Scientist: Let's go through a nanobody designed against YoeB, a bacterial mRNA interferase. Both chains are numbered sequentially.

Target, YoeB: MTVVVYVHYTSDFRRAYRKLPRNIQDAVDKKDKLFRGNPHHPGLKTHKLHKPLKGLWSFWVTRDYRVLFEFIKDGAVFYDVGTHDIYS
Starting nanobody: QVQLVESGGGPVEAGGSLRLSCAASGRTDGIYAMAWFRQAPGKEREFLSVLIREVPGASIADSVKGRFTMSRDPAKITVYLQMNGLKPEDTAVYYCAAGSTRRLALLSSPKGYDDWGQGTQVTVSS

Modelled complex:
Amino acid sequence: MTVVVYVHYTSDFRRAYRKLPRNIQDAVDKKDKLFRGNPHHPGLKTHKLHKPLKGLWSFWVTRDYRVLFEFIKDGAVFYDVGTHDIYS
Amino acid sequence: QVQLVESGGGPVEAGGSLRLSCAASGRTDGIYAMAWFRQAPGKEREFLSVLIREVPGASIADSVKGRFTMSRDPAKITVYLQMNGLKPEDTAVYYCAAGSTRRLALLSSPKGYDDWGQGTQVTVSS
Repeated sequence: MTVVVYVHYTSDFRRAYRKLPRNIQDAVDKKDKLFRGNPHHPGLKTHKLHKPLKGLWSFWVTRDYRVLFEFIKDGAVFYDVGTHDIYS
Repeated sequence: QVQLVESGGGPVEAGGSLRLSCAASGRTDGIYAMAWFRQAPGKEREFLSVLIREVPGASIADSVKGRFTMSRDPAKITVYLQMNGLKPEDTAVYYCAAGSTRRLALLSSPKGYDDWGQGTQVTVSS
């Protein structure tokens, strides 16, 4: 299922988002809209994570920022957002 | 500071099962991930499984996939390792670890964890 009906934001995601610079928050908001329309849009560079986090996914907010998420039935759960260093 | 207490280890026959528990106490509000490792004599610590805060599913190392599962008690900072189909090769000291790093690449390495339990011995007889 590639249609995203809704997105749930965890407490960790909300806390991390609030600490982001305003321009990055704006980028997250734009990418969230893009994700909801097509989670595999080329501009997101959506990809599965490997060890140890199999089953989790990431997409690009900017070159340096990523969202950690999981697909669920009819939607997604956003777990965290931060610099790519936390995902590499 | 976080205190971790493992329990549930002991001797078991090959093919048997054990359930390990790890209870966390102290300043647990900073824990981002809890993991199980094991160390057999003469070997380095081996990553087995990790649960990340708010992520419902555990990640499991390929070497034990299908036999081991990790879970948590939502009411407590307690994690479990269910071990089925035990083999003599599973004989090791099993460690629980807790870490605050969000650097995901470190979560399969002992370097990603700040606090460790004393370990519990699992001995699988043939």

How does the starting design sit?

Colleague: Mostly through CDR2 and CDR3. In CDR2, the binder's Arg53 forms a salt bridge with the target's Asp12, Glu54 hydrogen-bonds around Thr10, Ser11 and Asp12, and Val55 rests against Leu56 and Tyr79. In CDR3, Arg102 pairs with Asp80, while Leu104 lies among Leu53, Leu68, Ile86 and Tyr87. At the edge, Ser59 and Ser108 meet Pro52, and the framework residue Asp62 pairs with Lys51 and Lys54. All of this, structures and rankings alike, is what a model computes; none of it has been measured.

Scientist: Take Glu54Thr, in CDR2. How does that variant do?

Colleague: The calculation is neutral: it ranks about level with the starting design, which remains the current lead. Glu54 gives up its hydrogen bonds to Thr10 and to the backbone of Ser11 and Asp12. Thr54 only packs against Asp12 and Asp80. Glutamate also sits near the like-charged Asp12, so losing that repulsion may offset some of the lost bonding.

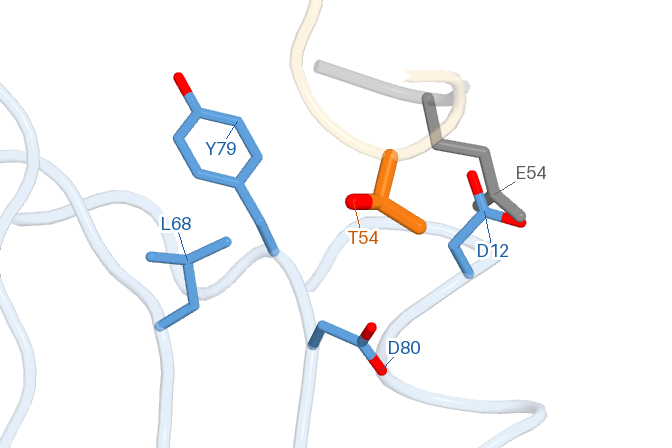
Glu54Thr with the target's Asp12, Leu68, Tyr79 and Asp80; the old side chain is gray, the new one orange and the target blue, with the old binder laid onto the new pose. Here and below, any dashes link polar atoms that lie close in one sampled model; the text goes by what most predictions agree on, which may be fewer bonds.

Scientist: Next is Glu54Ser + Leu104Lys, one change in each of CDR2 and CDR3.

Colleague: That pair is disfavored by the calculation, and the lead stays. Neither new side chain is placed with confidence. Before, Glu54 held its hydrogen bonds and Leu104 packed among Leu53, Leu68, Ile86 and Tyr87. A charged lysine probably suits that largely greasy patch poorly, but the two changes came together, so the drop can't be assigned to either.

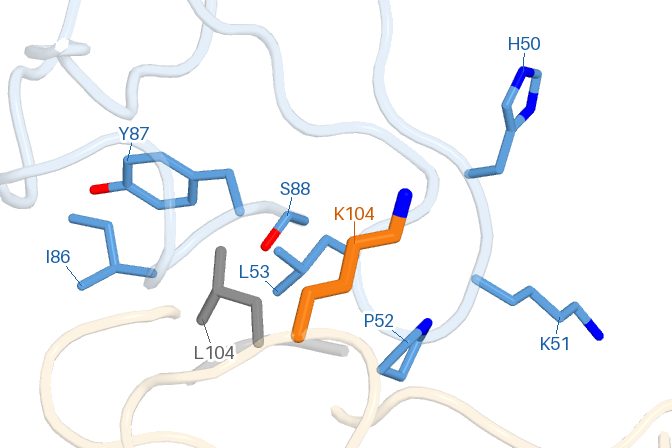
Leu104Lys with the target's His50, Lys51, Pro52, Leu53, Ile86, Tyr87 and Ser88.

Scientist: And Val55Ile, in CDR2?

Colleague: Favored by the calculation, so this variant becomes the current lead. Ile55 touches the same two target residues as Val55 did, Leu56 and Tyr79. The likely benefit is its slightly larger hydrophobic surface. It comes despite a loss elsewhere: Arg102 no longer hydrogen-bonds to the backbone of Val81.

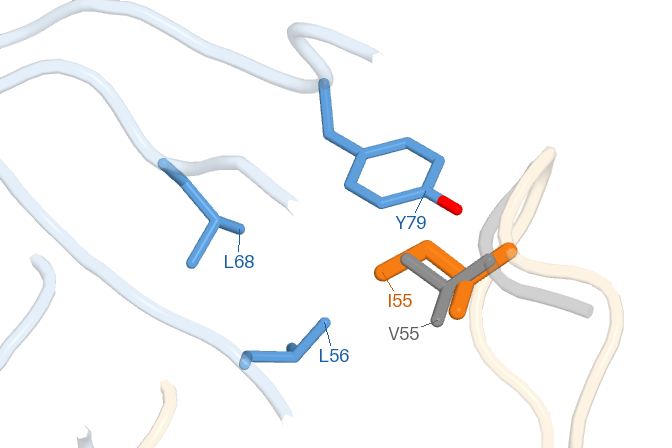
Val55Ile with the target's Leu56, Leu68 and Tyr79.

Scientist: Now Tyr32Leu + Leu107His, in CDR1 and CDR3.

Colleague: Strongly disfavored; the lead with Ile55 is kept. In that lead, Tyr32 only grazes Asp12, Leu68 and Asp80, and Leu107 has no steady contact with the target. Neither replacement is placed reliably. Contacts that slight don't explain so large a drop, and the two changes can't be separated.

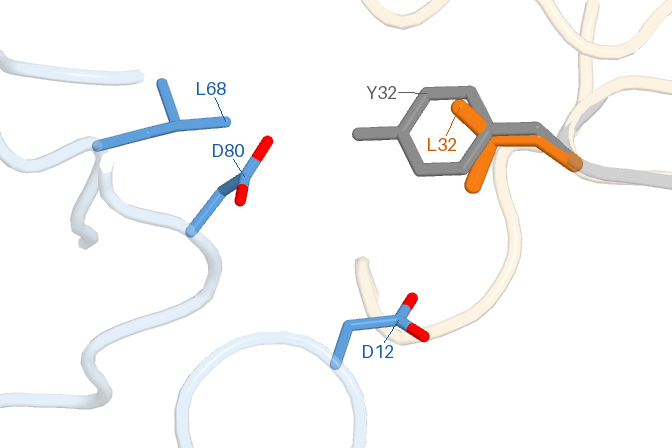
Tyr32Leu, laid onto the earlier design's pose, with the target's Asp12, Leu68 and Asp80.

Scientist: What about Arg102Tyr, in CDR3?

Colleague: The calculation disfavors it heavily, and the lead is unchanged. Arg102 packs on Asp80 and forms a salt bridge with it. Tyrosine has no positive charge to keep that pairing, which is the probable reason for the loss, though the model finds no reliable position for Tyr102.

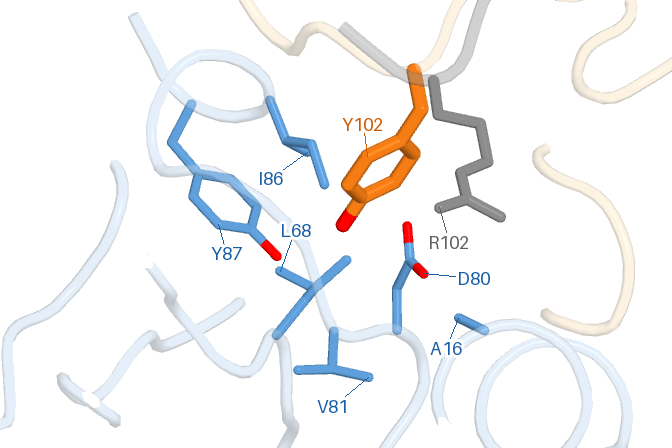
Arg102Tyr, laid onto the earlier design's pose, with the target's Ala16, Leu68, Asp80, Val81, Ile86 and Tyr87.

Scientist: Then Ile55Tyr + Ser108Leu, in CDR2 and CDR3.

Colleague: Another variant the calculation disfavors by a wide margin, so nothing is carried forward. Ile55 had been packing on Leu56 and Tyr79, and Ser108 on Pro52. Both new side chains are left without a trustworthy placement. Tyrosine may be too bulky for the spot isoleucine fills, but the pair doesn't show which change does the harm.

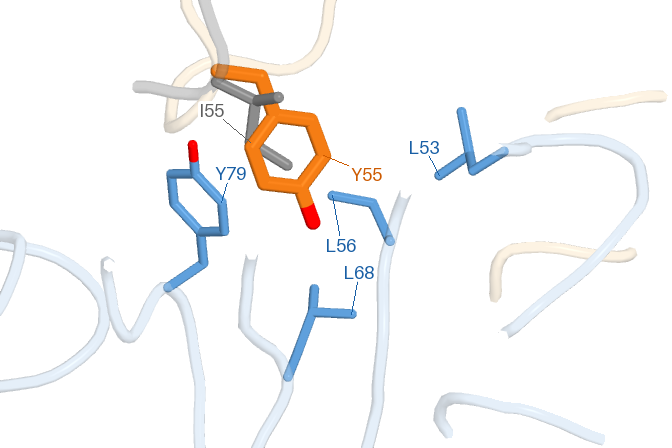
Ile55Tyr, laid onto the earlier design's pose, with the target's Leu53, Leu56, Leu68 and Tyr79.

Scientist: Leu104Tyr, in CDR3?

Colleague: Strongly favored, and it becomes the current lead. Tyr104 still packs on Leu53 and Leu68 and keeps the backbone-to-backbone hydrogen bond with Ile86. It adds packing on Ile86 and Asp80, plus a hydrogen bond to Asp80. The gain plausibly comes from pairing an aromatic ring with a polar hydroxyl, where leucine offers only grease. Ile52 loses its packing on Leu53 along the way.

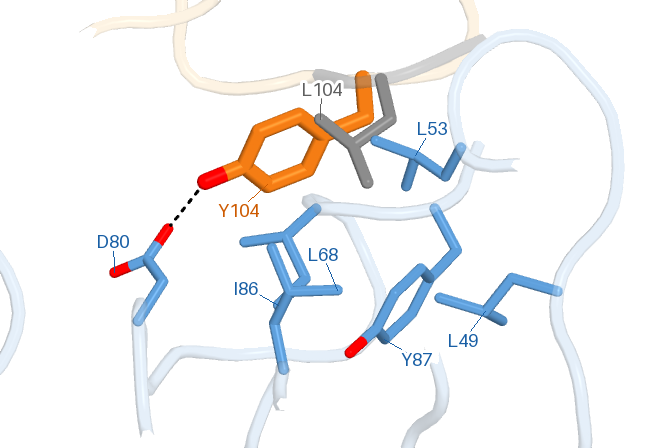
Leu104Tyr with the target's Leu49, Leu53, Leu68, Asp80, Ile86 and Tyr87.

Scientist: Ser59Arg, in CDR2?

Colleague: Made alone on this lead, it is strongly disfavored, and the lead stands. Ser59 packs on Pro52 and hydrogen-bonds to its backbone. Arg59 has no dependable placement. Its much greater size may be hard to fit where a small serine sat.

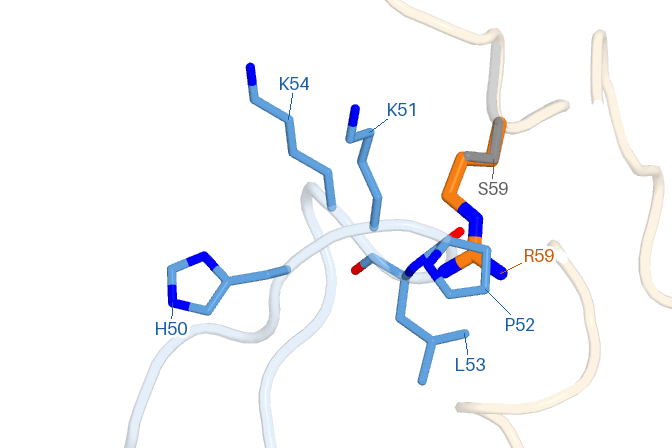
Ser59Arg, laid onto the earlier design's pose, with the target's His50, Lys51, Pro52, Leu53 and Lys54.

Scientist: And Tyr104Arg + Ala105Thr, neighbors in CDR3?

Colleague: The calculation disfavors the pair strongly; Tyr104 and Ala105 stay. Tyr104 was holding its packing and its hydrogen bond to Asp80, while Ala105 packed on Ser88. Neither replacement settles into a confident position. Arginine would bring charge to a mostly hydrophobic patch, a possible reason, but the effects of the two changes remain tangled.

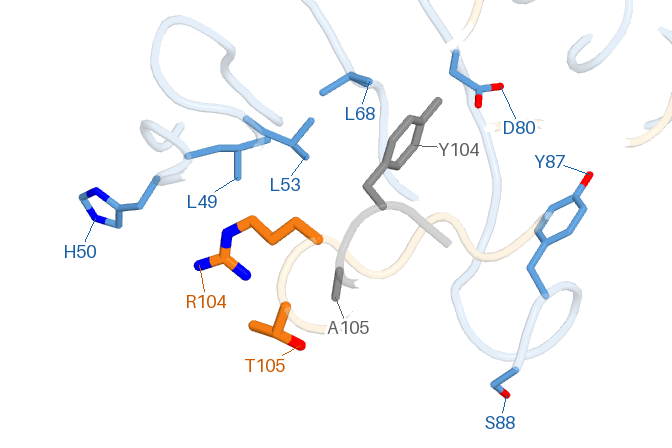
Tyr104Arg + Ala105Thr with the target's Leu49, His50, Leu53, Leu68, Asp80, Tyr87 and Ser88.

Scientist: Ile55Ala, back in CDR2?

Colleague: Strongly disfavored, with the lead unchanged. Ala55 still packs on Tyr79 but no longer reaches Leu56, as expected of a much smaller side chain. Next door, Glu54 gains a hydrogen bond to Ser11 but loses those to Thr10 and to the backbone of Asp12.

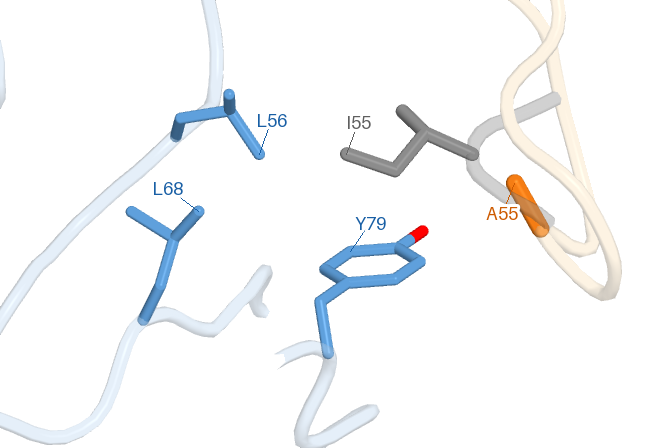
Ile55Ala with the target's Leu56, Leu68 and Tyr79.

Scientist: Ser108Val, in CDR3?

Colleague: The calculation is indifferent: it ranks about level, so Ser108 is kept. In this lead, serine hardly meets Pro52, whereas Val108 packs on it. The backbone of Ile60 also gains a hydrogen bond to Lys51. More hydrophobic contact would be expected to help, and the contacts don't show why it doesn't.

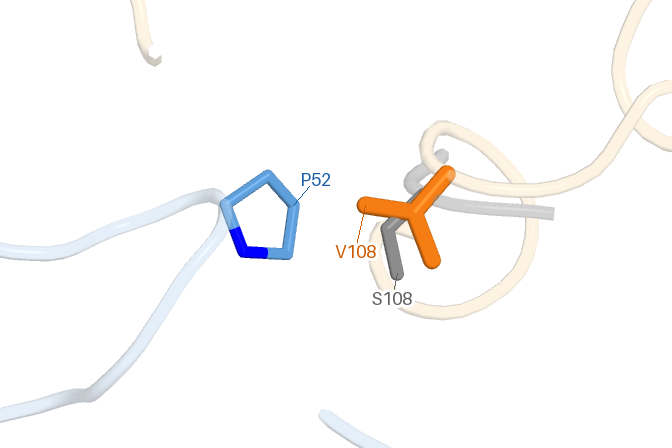
Ser108Val with the target's Pro52.

Scientist: Arg53Asn, in CDR2?

Colleague: Disfavored by the calculation; Arg53 remains. Arginine's salt bridge with Asp12 becomes a hydrogen bond from Asn53 to the same residue. Asparagine also removes the like charge near Arg15, but that relief apparently doesn't make up for the lost charge pairing.

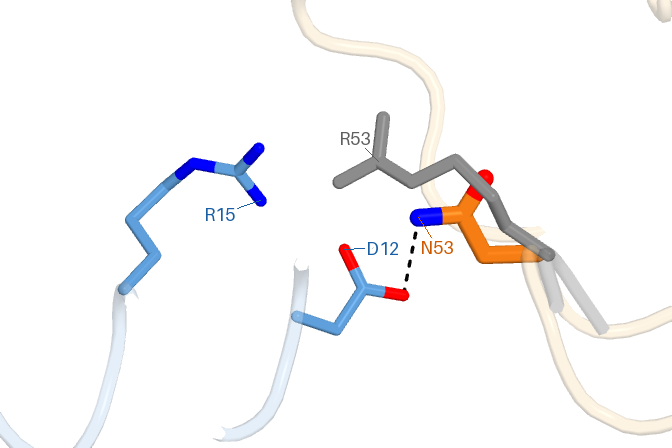
Arg53Asn with the target's Asp12 and Arg15.

Scientist: Glu54Thr again, now on a lead carrying Ile55 and Tyr104?

Colleague: This time it is strongly disfavored, and Glu54 stays. Thr54 hydrogen-bonds to Asp12 and packs on it, but glutamate's links to Thr10 and to the backbone of Ser11 and Asp12 are gone. The shorter side chain probably can't replace that network. Why the same change was neutral in the starting design isn't clear from the contacts.

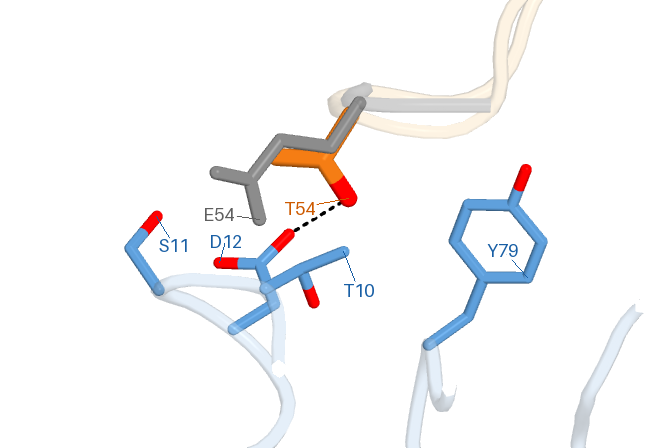
Glu54Thr with the target's Thr10, Ser11, Asp12 and Tyr79.

Scientist: Val50Ile + Ser59Arg, both in CDR2?

Colleague: Together they are favored, and the pair joins the current lead. Arg59 now packs on Leu56, giving up serine's contacts with Pro52. Val50 had hardly met Pro52, and Ile50 has no steady target contact. Elsewhere, Glu54 gains a hydrogen bond to Ser11, and Ser108 packs on Pro52. Ser59Arg alone fared badly on the same lead, so Ile50 seems to matter to the combination, perhaps indirectly; Val50Ile alone is untested.

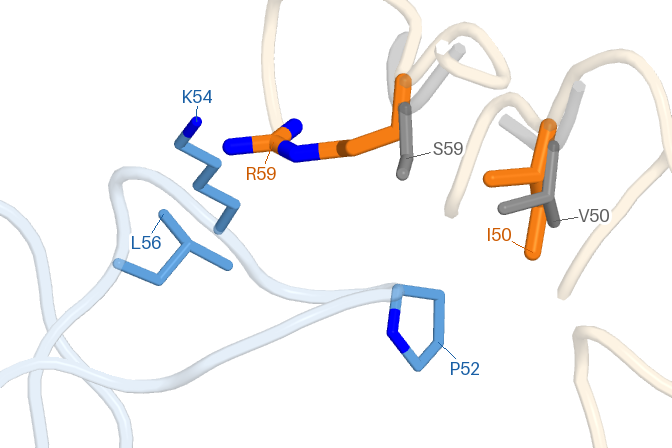
Val50Ile + Ser59Arg with the target's Pro52, Lys54 and Leu56.

Scientist: Glu54Tyr on that lead?

Colleague: Strongly disfavored; the lead keeps Glu54. Tyr54 packs on Asp12 but loses every hydrogen bond glutamate made to Thr10, Ser11 and Asp12. Arg102 and Arg103 gain packing on Asp80 and Asp85, which evidently doesn't compensate. An aromatic ring seems a poor substitute for a charged, hydrogen-bonding side chain here.

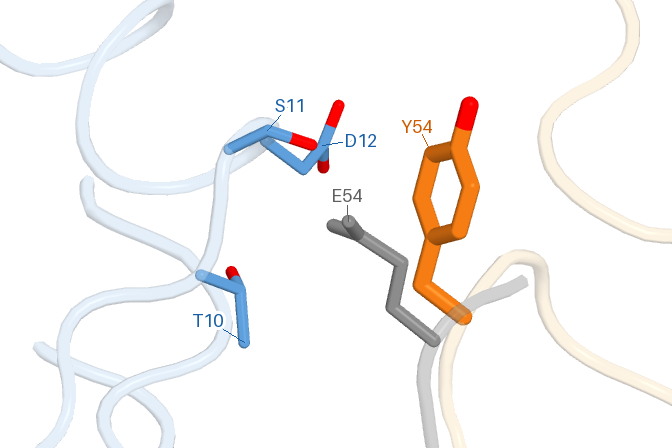
Glu54Tyr with the target's Thr10, Ser11 and Asp12.

Scientist: And Ile55Val, which restores the original residue?

Colleague: The calculation disfavors it strongly, so Ile55 stays. Val55 packs on Val77 and Tyr79 but loses Leu56, consistent with its smaller size. Glu54 also loses its hydrogen bond to Thr10, and Tyr104 its packing on Ile86.

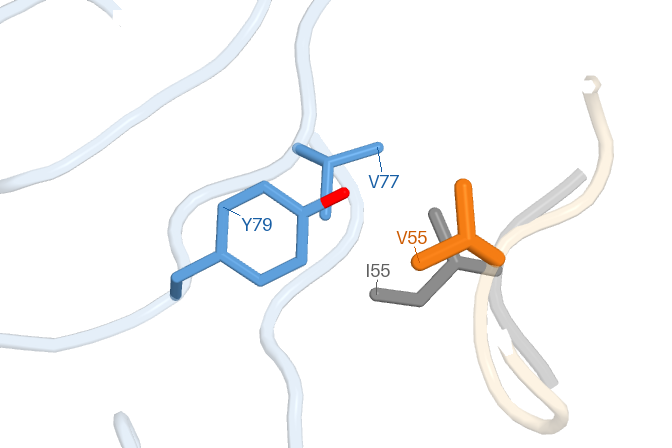
Ile55Val with the target's Val77 and Tyr79, the old binder laid onto the new pose.

Scientist: Where does that leave the design?

Colleague: The best is the lead with Val50Ile, Val55Ile, Ser59Arg and Leu104Tyr. It is strongly favored over the starting design, though the model is only moderately confident in its interface.

Final nanobody: QVQLVESGGGPVEAGGSLRLSCAASGRTDGIYAMAWFRQAPGKEREFLSILIREIPGARIADSVKGRFTMSRDPAKITVYLQMNGLKPEDTAVYYCAAGSTRRYALLSSPKGYDDWGQGTQVTVSS

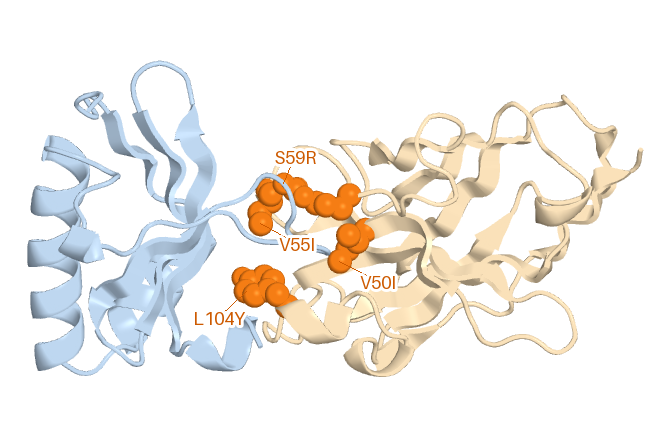
The whole final complex, with the target pale blue, the binder pale orange and the side chains that differ from the start as orange spheres.

Scientist: So what does YoeB want from a binder?

Colleague: The predictions favor a hydrophobic side chain of the right size at binder position 55, against Leu56 and Tyr79: isoleucine beats both valine and alanine. At 104 they favor tyrosine, which packs among Leu53, Leu68 and Ile86 and also hydrogen-bonds to Asp80. Lysine and arginine there appear only in disfavored pairs, so avoiding charge is a reasonable but unproven rule.

Around the target's acidic residues, they favor arginine at 53 for Asp12 and at 102 for Asp80; asparagine and tyrosine, respectively, do worse. Position 54 favors glutamate for its hydrogen bonds to Thr10, Ser11 and Asp12, despite the nearby like charge. Threonine is tolerated only in the starting design, and tyrosine is disfavored.

The edge near Pro52 is subtler. Arginine at 59 is favored only alongside isoleucine at 50, so those two are best treated as a unit. At 108, serine and valine rank alike. Tyr32 is best left alone for now, since its only test came with a second change. The broader caution is to avoid trading a charge pair or hydrogen-bond network for simple packing, and to retest a change when its surroundings differ.